# Side-chain swaps in a nanobody against an archaeal MIP18 family-like protein

The target was a MIP18 family-like domain-containing protein from Archaea.

Target sequence: MITKKDVVEALSQCKDPELDADIVNLGLIYGINVAEPGDVKITLTMTSAMCPVTSLILADAQLRLESIPNIGKVELELVWDPMWSPDMMSDEIKYRT

Starting nanobody, numbered sequentially along its chain: EVQVVESGGGLVQPGGSLRLSCAASGFTFGDIVDVMGWYRQAPGNQHERVAIINIGGSTDYPDSVKGRFTISRDNAKNTGYLQMNSLKSEDTAVYYCATLLLSAGGIYRMYWGQGTQVTVSS

Backbone model:
Amino acid sequence: MITKKDVVEALSQCKDPELDADIVNLGLIYGINVAEPGDVKITLTMTSAMCPVTSLILADAQLRLESIPNIGKVELELVWDPMWSPDMMSDEIKYRT
Amino acid sequence: EVQVVESGGGLVQPGGSLRLSCAASGFTFGDIVDVMGWYRQAPGNQHERVAIINIGGSTDYPDSVKGRFTISRDNAKNTGYLQMNSLKSEDTAVYYCATLLLSAGGIYRMYWGQGTQVTVSS
Repeated sequence: MITKKDVVEALSQCKDPELDADIVNLGLIYGINVAEPGDVKITLTMTSAMCPVTSLILADAQLRLESIPNIGKVELELVWDPMWSPDMMSDEIKYRT
Repeated sequence: EVQVVESGGGLVQPGGSLRLSCAASGFTFGDIVDVMGWYRQAPGNQHERVAIINIGGSTDYPDSVKGRFTISRDNAKNTGYLQMNSLKSEDTAVYYCATLLLSAGGIYRMYWGQGTQVTVSS
């Protein structure tokens, strides 16, 4: 059975290559939905609407999720509301820049 | 139906070259949200990104293949490529073509081919 913890662990390996920090610590993950039989839908955002590496991050996140054992369908929904801000980053990375 | 099919795998000696092809159907490379990439999986390992190219032509490679592998695409033939040079035994894996597409409703999903075996062995 796929859990939200499994999903968070997979997403924590996915880094924004421009910021060298994972997308979970950056506060980019807005929602995780896990449904039977192991289908996952992630609602996420990016640090800006004009991010040139958006497709690279989405592809990496998709790969990491699809590598979870017994995973079903994986869907990513990119949203812009609320707009991301630096305040959404975890304390671990917020003060290093 | 969206589909990608890999070809061009085989057995090659260390130091050799191989060119993989990824034929696409059900969509056109170069659509604004398209990403095409090559991934590989050796037995007992997770999938590893090998090369990715986005709609703007930006590419990304891990250090393990940088300088040796080149991703490209030919939009007129609706085909992507991976040129692999200076092959090493550690490059042995099943290679997959994958593309990230935006579907109706604003949802991204990745479509994978069935894979092609590359074996680097003397």

Every structure and binding outcome here was predicted computationally, not measured.

## Candidate 1: V35D, R109D, M110L

In the starting binder, the first template, Val35 rested against target Ser55, Arg109 against the like-charged target Lys73, and Met110 against target Ala59 and Gln62. The candidate underperformed in silico and was dropped. It had no reliable pose, perhaps because aspartate brought charge to a packing position.

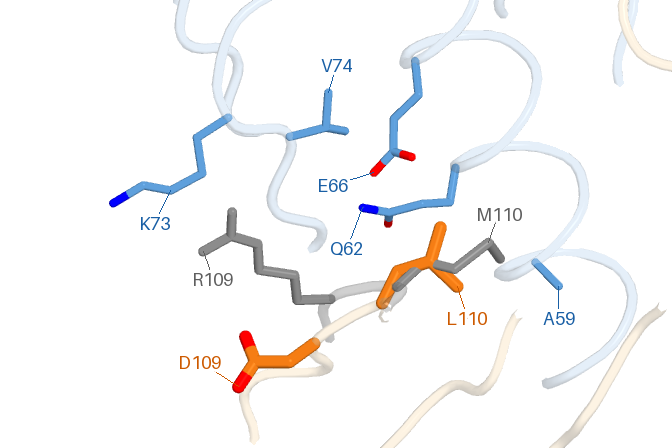
M110L and R109D overlaid on the template's pose, with old side chains gray, new ones orange, and target residues, including Gln62 and Lys73, blue. Here and below, any dashes link polar atoms that lie close in one sampled model; the text follows the consensus of the predictions, so the two can differ.

## Candidate 2: R109S, M110S

Serines replaced the same CDR3 pair, Arg109 beside target Lys73 and Met110 on target Ala59 and Gln62. This candidate far outperformed the template in silico and took its place. Binder Ser109 only grazed target Val74 and Glu75, but Ser110 hydrogen-bonded to target Gln62 and Glu66 and paired backbones with target Val74. A small hydroxyl probably suited this polar patch, though neither swap was tested alone.

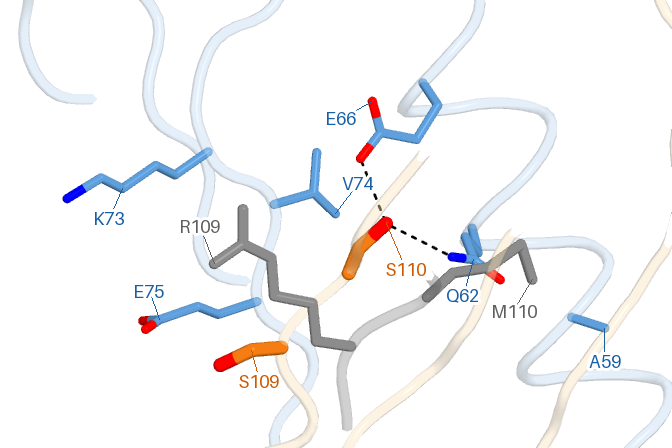
R109S and M110S near target Gln62, Glu66, Val74 and Glu75.

## Candidate 3: S58W, D60N, S110M

In the binder, Ser58 had no steady partner, Asp60 touched target Leu56, and Ser110 bonded to target Gln62, Glu66 and Val74. The swaps underperformed in silico and were discarded. Trp58 reached target Pro52 and Leu56, Asn60 kept the Leu56 contact, and Met110 returned to target Ala59 and Gln62. Losing the serine's hydrogen bonds may have outweighed the added packing.

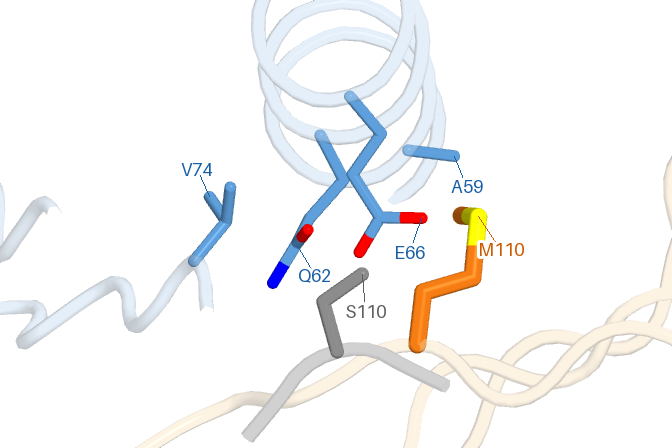
S110M beside target Ala59, Gln62, Glu66 and Val74.

## Candidate 4: S58W, S109R

Binder Ser58 made no lasting contact, and Ser109 merely brushed target Val74 and Glu75. With both enlarged, the candidate underperformed heavily in silico, and the template stood. No dependable pose emerged, so contacts could not explain the result.

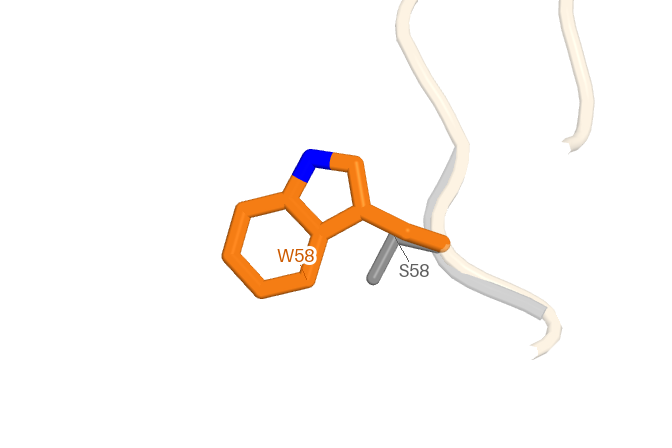
S58W overlaid on the template's pose, with no target residue near enough to draw.

## Candidate 5: D60M, S109V, S110N

These swaps replaced binder Asp60 on target Leu56, the lightly engaged Ser109, and Ser110, partner of target Gln62, Glu66 and Val74. In silico the candidate underperformed by a wide margin and was set aside. Its placement was uncertain. Asparagine is polar but longer than serine, so it may not have fitted the same hydrogen bonds.

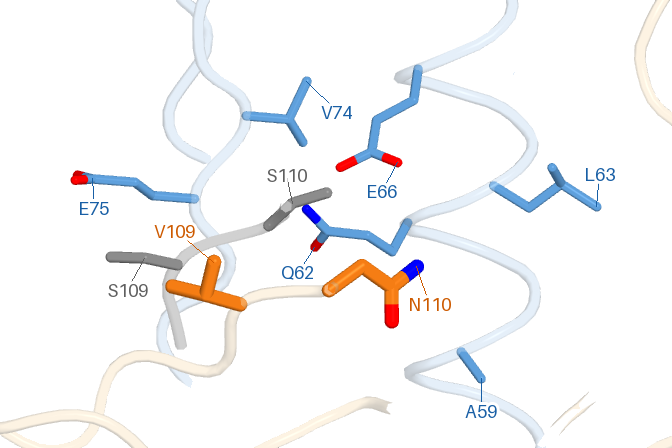
S110N and S109V near target Gln62, Glu66, Val74 and Glu75.

## Candidate 6: F29S, S58W, S109R

Neither Phe29 in the binder's CDR1 nor Ser58 in CDR2 had a steady partner, while Ser109 skimmed target Val74 and Glu75. The candidate outperformed the template in silico and replaced it. Trp58 lay against target Pro52 and Val53, a nonpolar loop surface suited to a broad ring, and Arg109 formed a salt bridge with target Glu75.

Only F29S separated this design from candidate 4, so it made the difference in this background. Yet Ser29 had no steady target contact either. Its effect was presumably indirect, perhaps through the shape of CDR1.

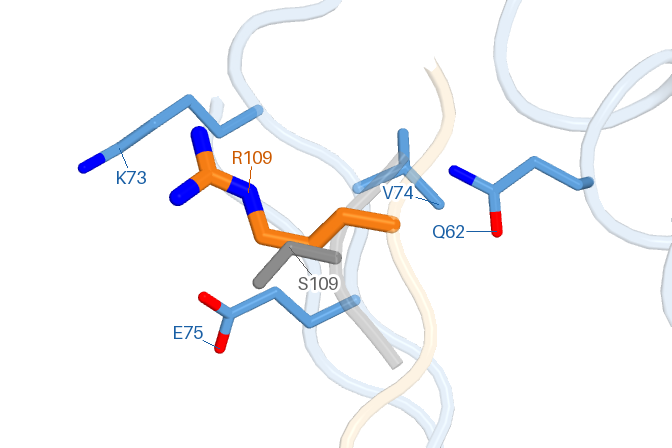
S109R among target Gln62, Lys73, Val74 and Glu75.

## Candidate 7: V35Y, Y108H, S110L

In the new template, Val35 touched target Ser55, Leu56 and Ala59. Tyr108 lay on target Leu58 and Leu78 and paired backbones with Leu76, while binder Ser110 touched target Gln62 and bonded to Glu66. The candidate strongly underperformed in silico and was dropped.

Tyr35 and His108 kept their predecessors' partners, but Leu110 lost the Glu66 bond, its backbone bonding to Gln62 instead. Binder Asn54 also lost target Ser55 and Leu56, and Leu100 lost target Ala59, although binder Arg49 gained Leu56. Added bulk may have shifted the interface.

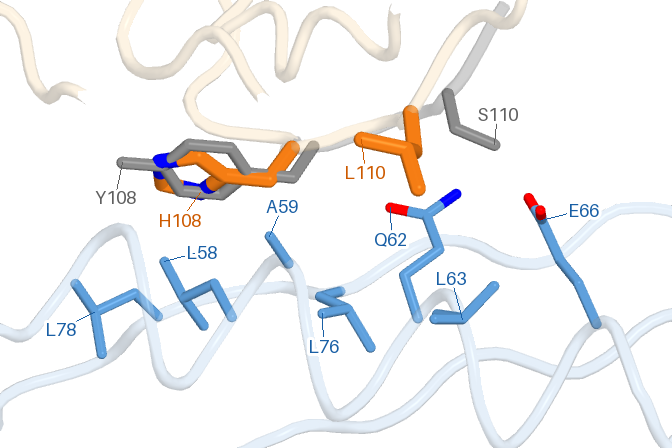
Y108H and S110L near target Leu58, Gln62, Glu66 and Leu78.

## Candidate 8: N54L, W58Y, T59V

Binder Asn54 hydrogen-bonded to target Ser55 and the Pro52 backbone and touched Leu56. Trp58 covered target Pro52 and Val53, and Thr59 grazed target Leu56. Changing all three greatly underperformed in silico, leaving the template in place. No convincing pose was found. Leucine is about asparagine's size but lacks its hydrogen-bonding amide, a plausible cost.

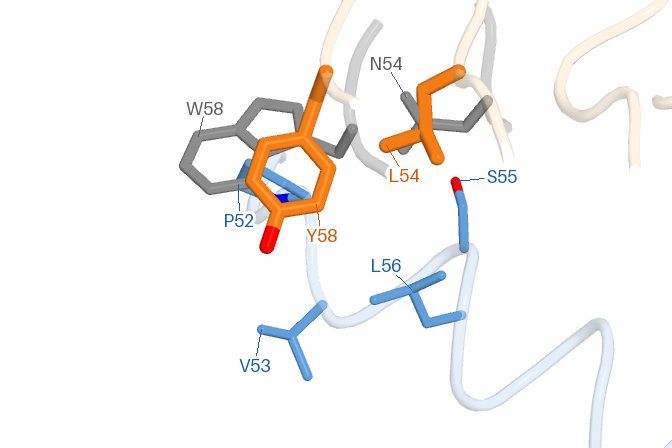
N54L and W58Y beside target Pro52, Val53, Ser55 and Leu56.

## Candidate 9: W58R, S110L

Binder Trp58 sat on target Pro52 and Val53, and Ser110 engaged target Gln62 and Glu66. This pair of swaps underperformed sharply in silico and was not kept. Arg58 retained only Pro52, while Leu110 touched Gln62 and Glu66 without hydrogen-bonding. Both the reduced nonpolar packing and a greasy group against a carboxylate probably contributed.

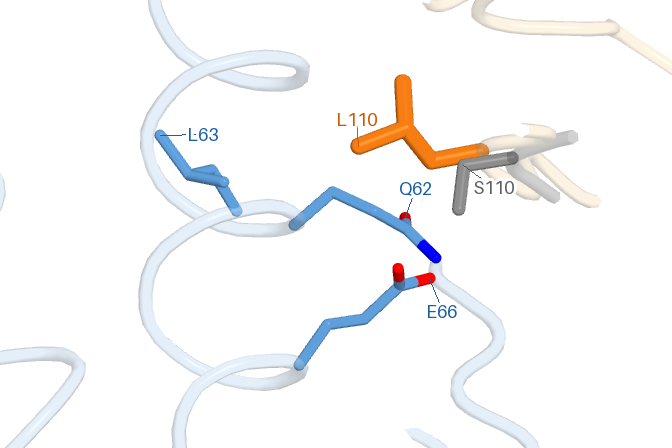
S110L beside target Gln62, Leu63 and Glu66.

## Candidate 10: V35W, S110R

Larger residues replaced binder Val35, which met target Ser55, Leu56 and Ala59, and Ser110, which met target Gln62 and Glu66. The template stayed, as the candidate far underperformed it in silico. No pose could be trusted. Both positions faced a target helix, where there may have been too little room.

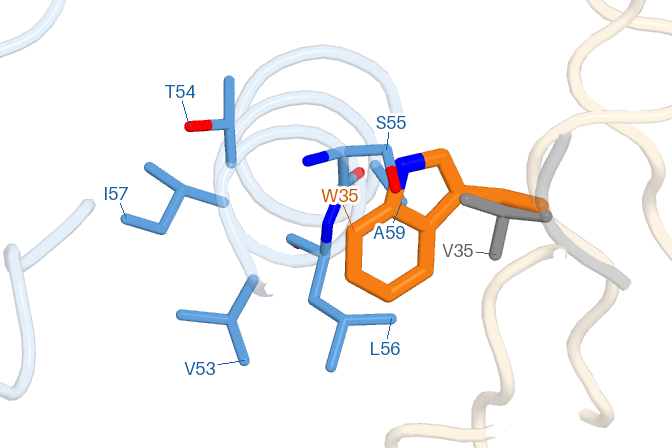
V35W overlaid on the template's pose near target Ser55, Leu56 and Ala59.

## Candidate 11: D34E, N54I, S110A

Each replaced binder residue made hydrogen bonds: Asp34 to target Ser55, Asn54 to target Pro52 and Ser55, and Ser110 to target Glu66. In silico, the candidate underperformed severely and was discarded. Its pose was unresolved, possibly because isoleucine and alanine side chains cannot hydrogen-bond and glutamate holds its carboxylate farther out.

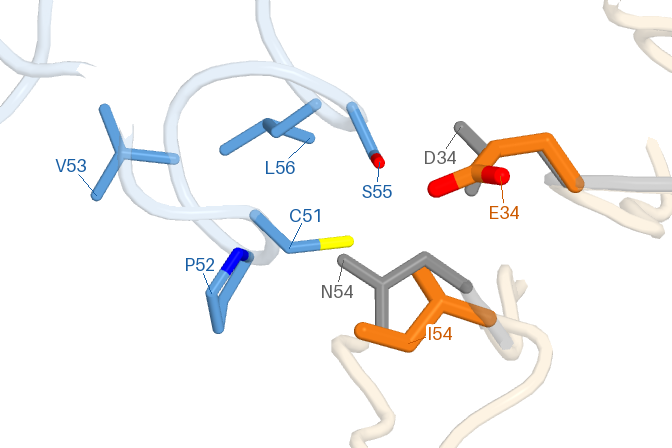
N54I and D34E near target Pro52, Ser55 and Leu56.

## Candidate 12: N54M, R109K

Binder Asn54 bonded to target Pro52 and Ser55, and Arg109 paired with target Glu75. These swaps underperformed by a large margin in silico and were dropped. The prediction settled on no clear pose. Lysine preserves the positive charge, making the lost amide the likelier cause, though arginine's reach could also have mattered.

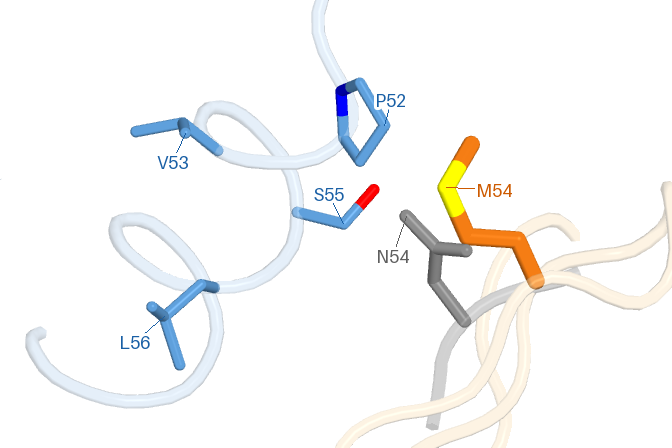
N54M beside target Pro52, Val53, Ser55 and Leu56.

## Candidate 13: R109G, S110L

The binder neighbours Arg109 and Ser110 held target Glu75 and Glu66, respectively. Their replacements greatly underperformed in silico, so the template remained. Gly109 only brushed target Gln62, and Leu110 leaned on target Gln62, Leu63 and Glu66. The salt bridge and hydrogen bond were gone. Farther away, binder Val35 and Asn54 lost target Leu56, and Asn54 lost its Pro52 bond, suggesting that changes in CDR3 had unsettled the other loops.

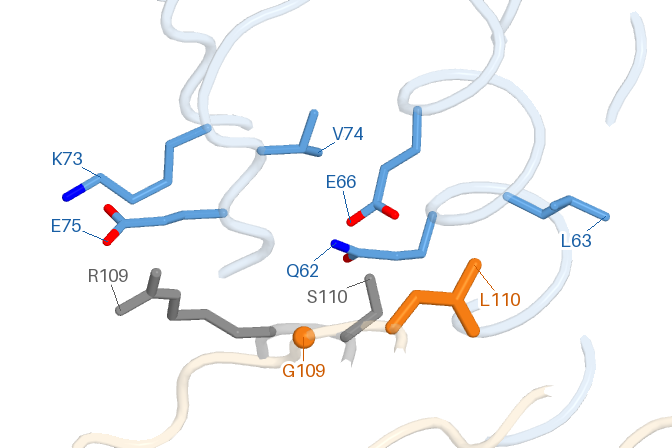
S110L and R109G near target Gln62, Leu63, Glu66 and Glu75.

## Candidate 14: V35S, W58M, G106N

Binder Val35 contacted target Ser55, Leu56 and Ala59, Trp58 covered target Pro52 and Val53, and Gly106 skimmed the target strand from Leu76 to Leu78. The candidate underperformed in silico and was not adopted. Asn106 gained hydrogen bonds to the Leu78 backbone, but Ser35 scarcely reached Ser55 and Met58 kept only Pro52. Binder Asn54 lost target Ser55 and Leu56, and Leu100 lost target Gln62. The new bonds apparently could not repay those losses.

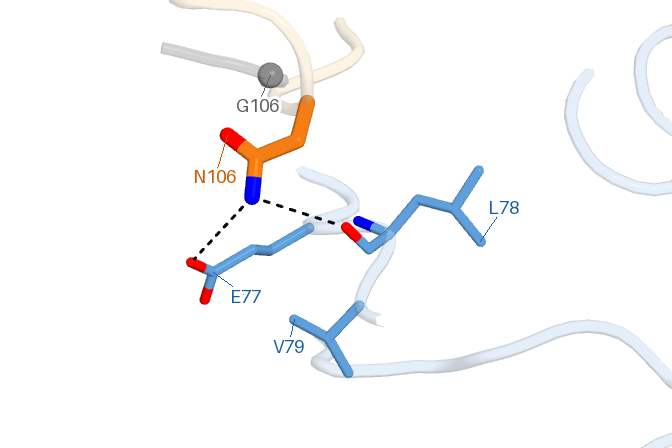
G106N alongside target Glu77, Leu78 and Val79.

## Candidate 15: I107S, R109G, S110L

Binder Ile107 lay across target Glu75 and Glu77, Arg109 paired with Glu75, and Ser110 bonded to target Glu66. Together the swaps underperformed heavily in silico and were rejected. No reliable pose remained, perhaps because CDR3 had given up side chains that held both the target's strand and its helix.

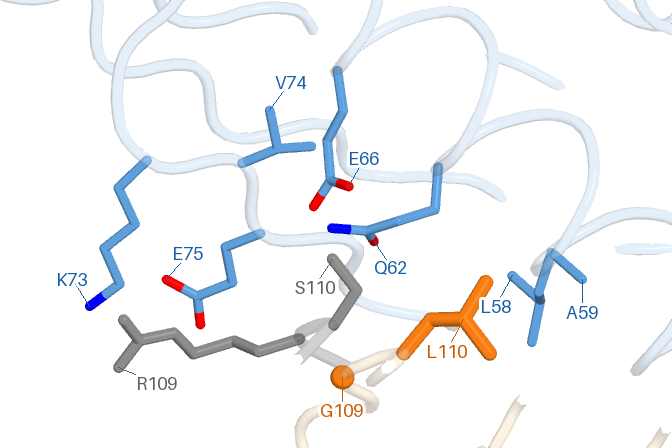
S110L and R109G among target Gln62, Glu66, Lys73 and Glu75.

## Candidate 16: N54T, W58D

In the binder's CDR2, Asn54 bonded to target Pro52 and Ser55, while Trp58 rested on target Pro52 and Val53. The candidate far underperformed the template in silico and was dropped. Thr54 touched target Ser55 and Leu56 without hydrogen bonds, and Asp58 hardly met Pro52. Binder Val35 also lost Leu56, and Trp112 lost its bond to target Glu66. Threonine was probably too short to mimic the amide, and aspartate poorly matched to a nonpolar patch.

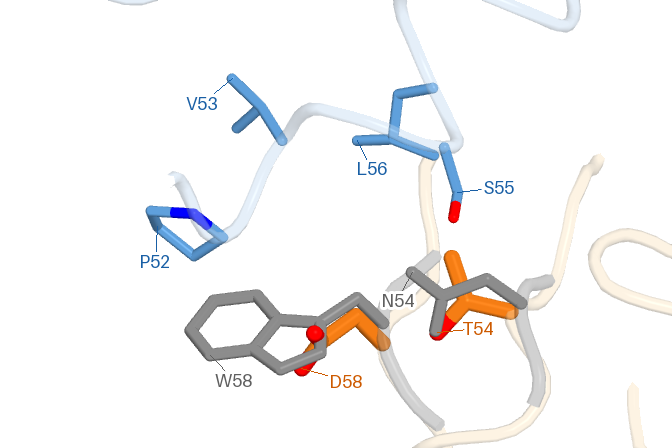
N54T and W58D beside target Pro52, Val53, Ser55 and Leu56.

## Candidate 17: Y108N, R109K, S110P

Binder Tyr108 engaged target Leu58, Leu76 and Leu78, Arg109 held target Glu75, and Ser110 bonded to target Glu66. In silico this combination underperformed steeply, and the template stood. Its placement was unclear. Removing the aromatic ring may have cost packing, while proline lacks a hydroxyl and restricts the backbone.

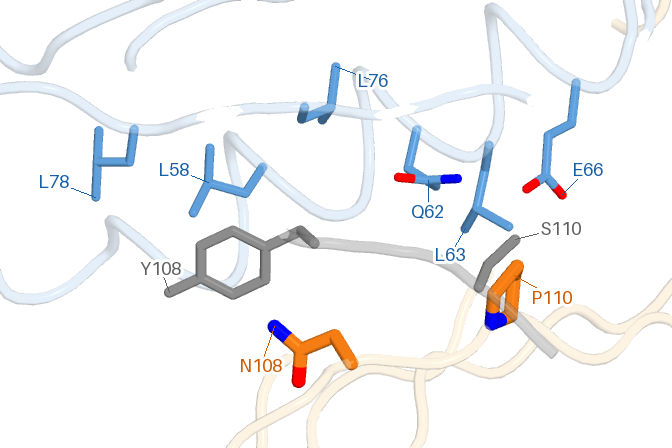
S110P and Y108N near target Leu58, Glu66, Leu76 and Leu78.

## Candidate 18: V35W, W58S

Binder Val35 fitted against target Ser55, Leu56 and Ala59, and Trp58 against target Pro52 and Val53. Enlarging one and shrinking the other strongly underperformed in silico, and neither swap was kept. No credible pose appeared. Tryptophan may have crowded the target helix while serine left the loop uncovered.

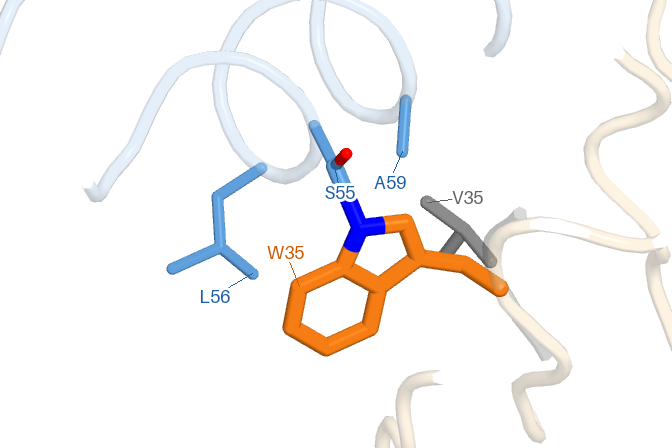
V35W facing target Ser55, Leu56 and Ala59.

## What this target wants from a binder

The best design was candidate 6, which far outperformed the start in silico. It carried F29S, S58W and M110S, with position 109 back to arginine, and its interface was predicted with confidence.

Final sequence: EVQVVESGGGLVQPGGSLRLSCAASGFTSGDIVDVMGWYRQAPGNQHERVAIINIGGWTDYPDSVKGRFTISRDNAKNTGYLQMNSLKSEDTAVYYCATLLLSAGGIYRSYWGQGTQVTVSS

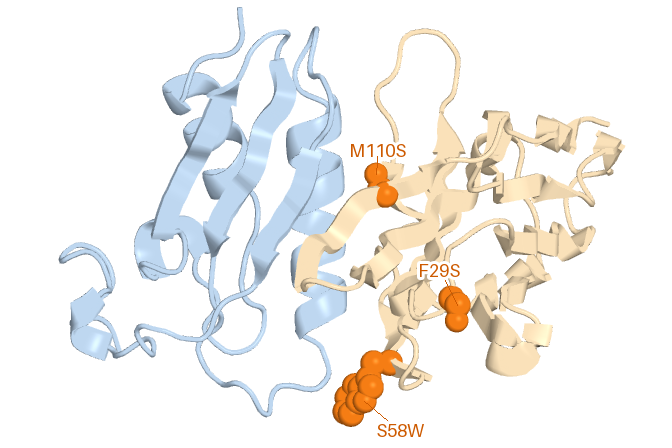
The final complex, with the target pale blue, the binder pale orange, and side chains differing from the start as orange spheres.

Most swaps came in groups, so single-position preferences remain inferences. The predictions favored well-fitted polar side chains on the binder: a small hydroxyl at 110 for target Glu66, an amide at 54 for target Ser55 and the Pro52 backbone, and Asp34 for Ser55. They also favored compact, nonpolar Val35 against the target helix. Trp58 on target Pro52 and Val53, together with Arg109 at target Glu75, was favored only alongside binder Ser29.

Other binder contacts were present at both start and finish: Tyr39 and Trp112 on target Leu63, Ile52 on target Leu56, Leu100 on target Leu58 and Ala59, and Ile107 and Tyr108 along the target strand.

The predictions disfavored designs with bulky or polar replacements at binder position 35, any tested substitute for Asn54 or Ser110, or loss of Trp58 once it was seated. An added contact was not enough when existing packing and hydrogen bonds were lost with it.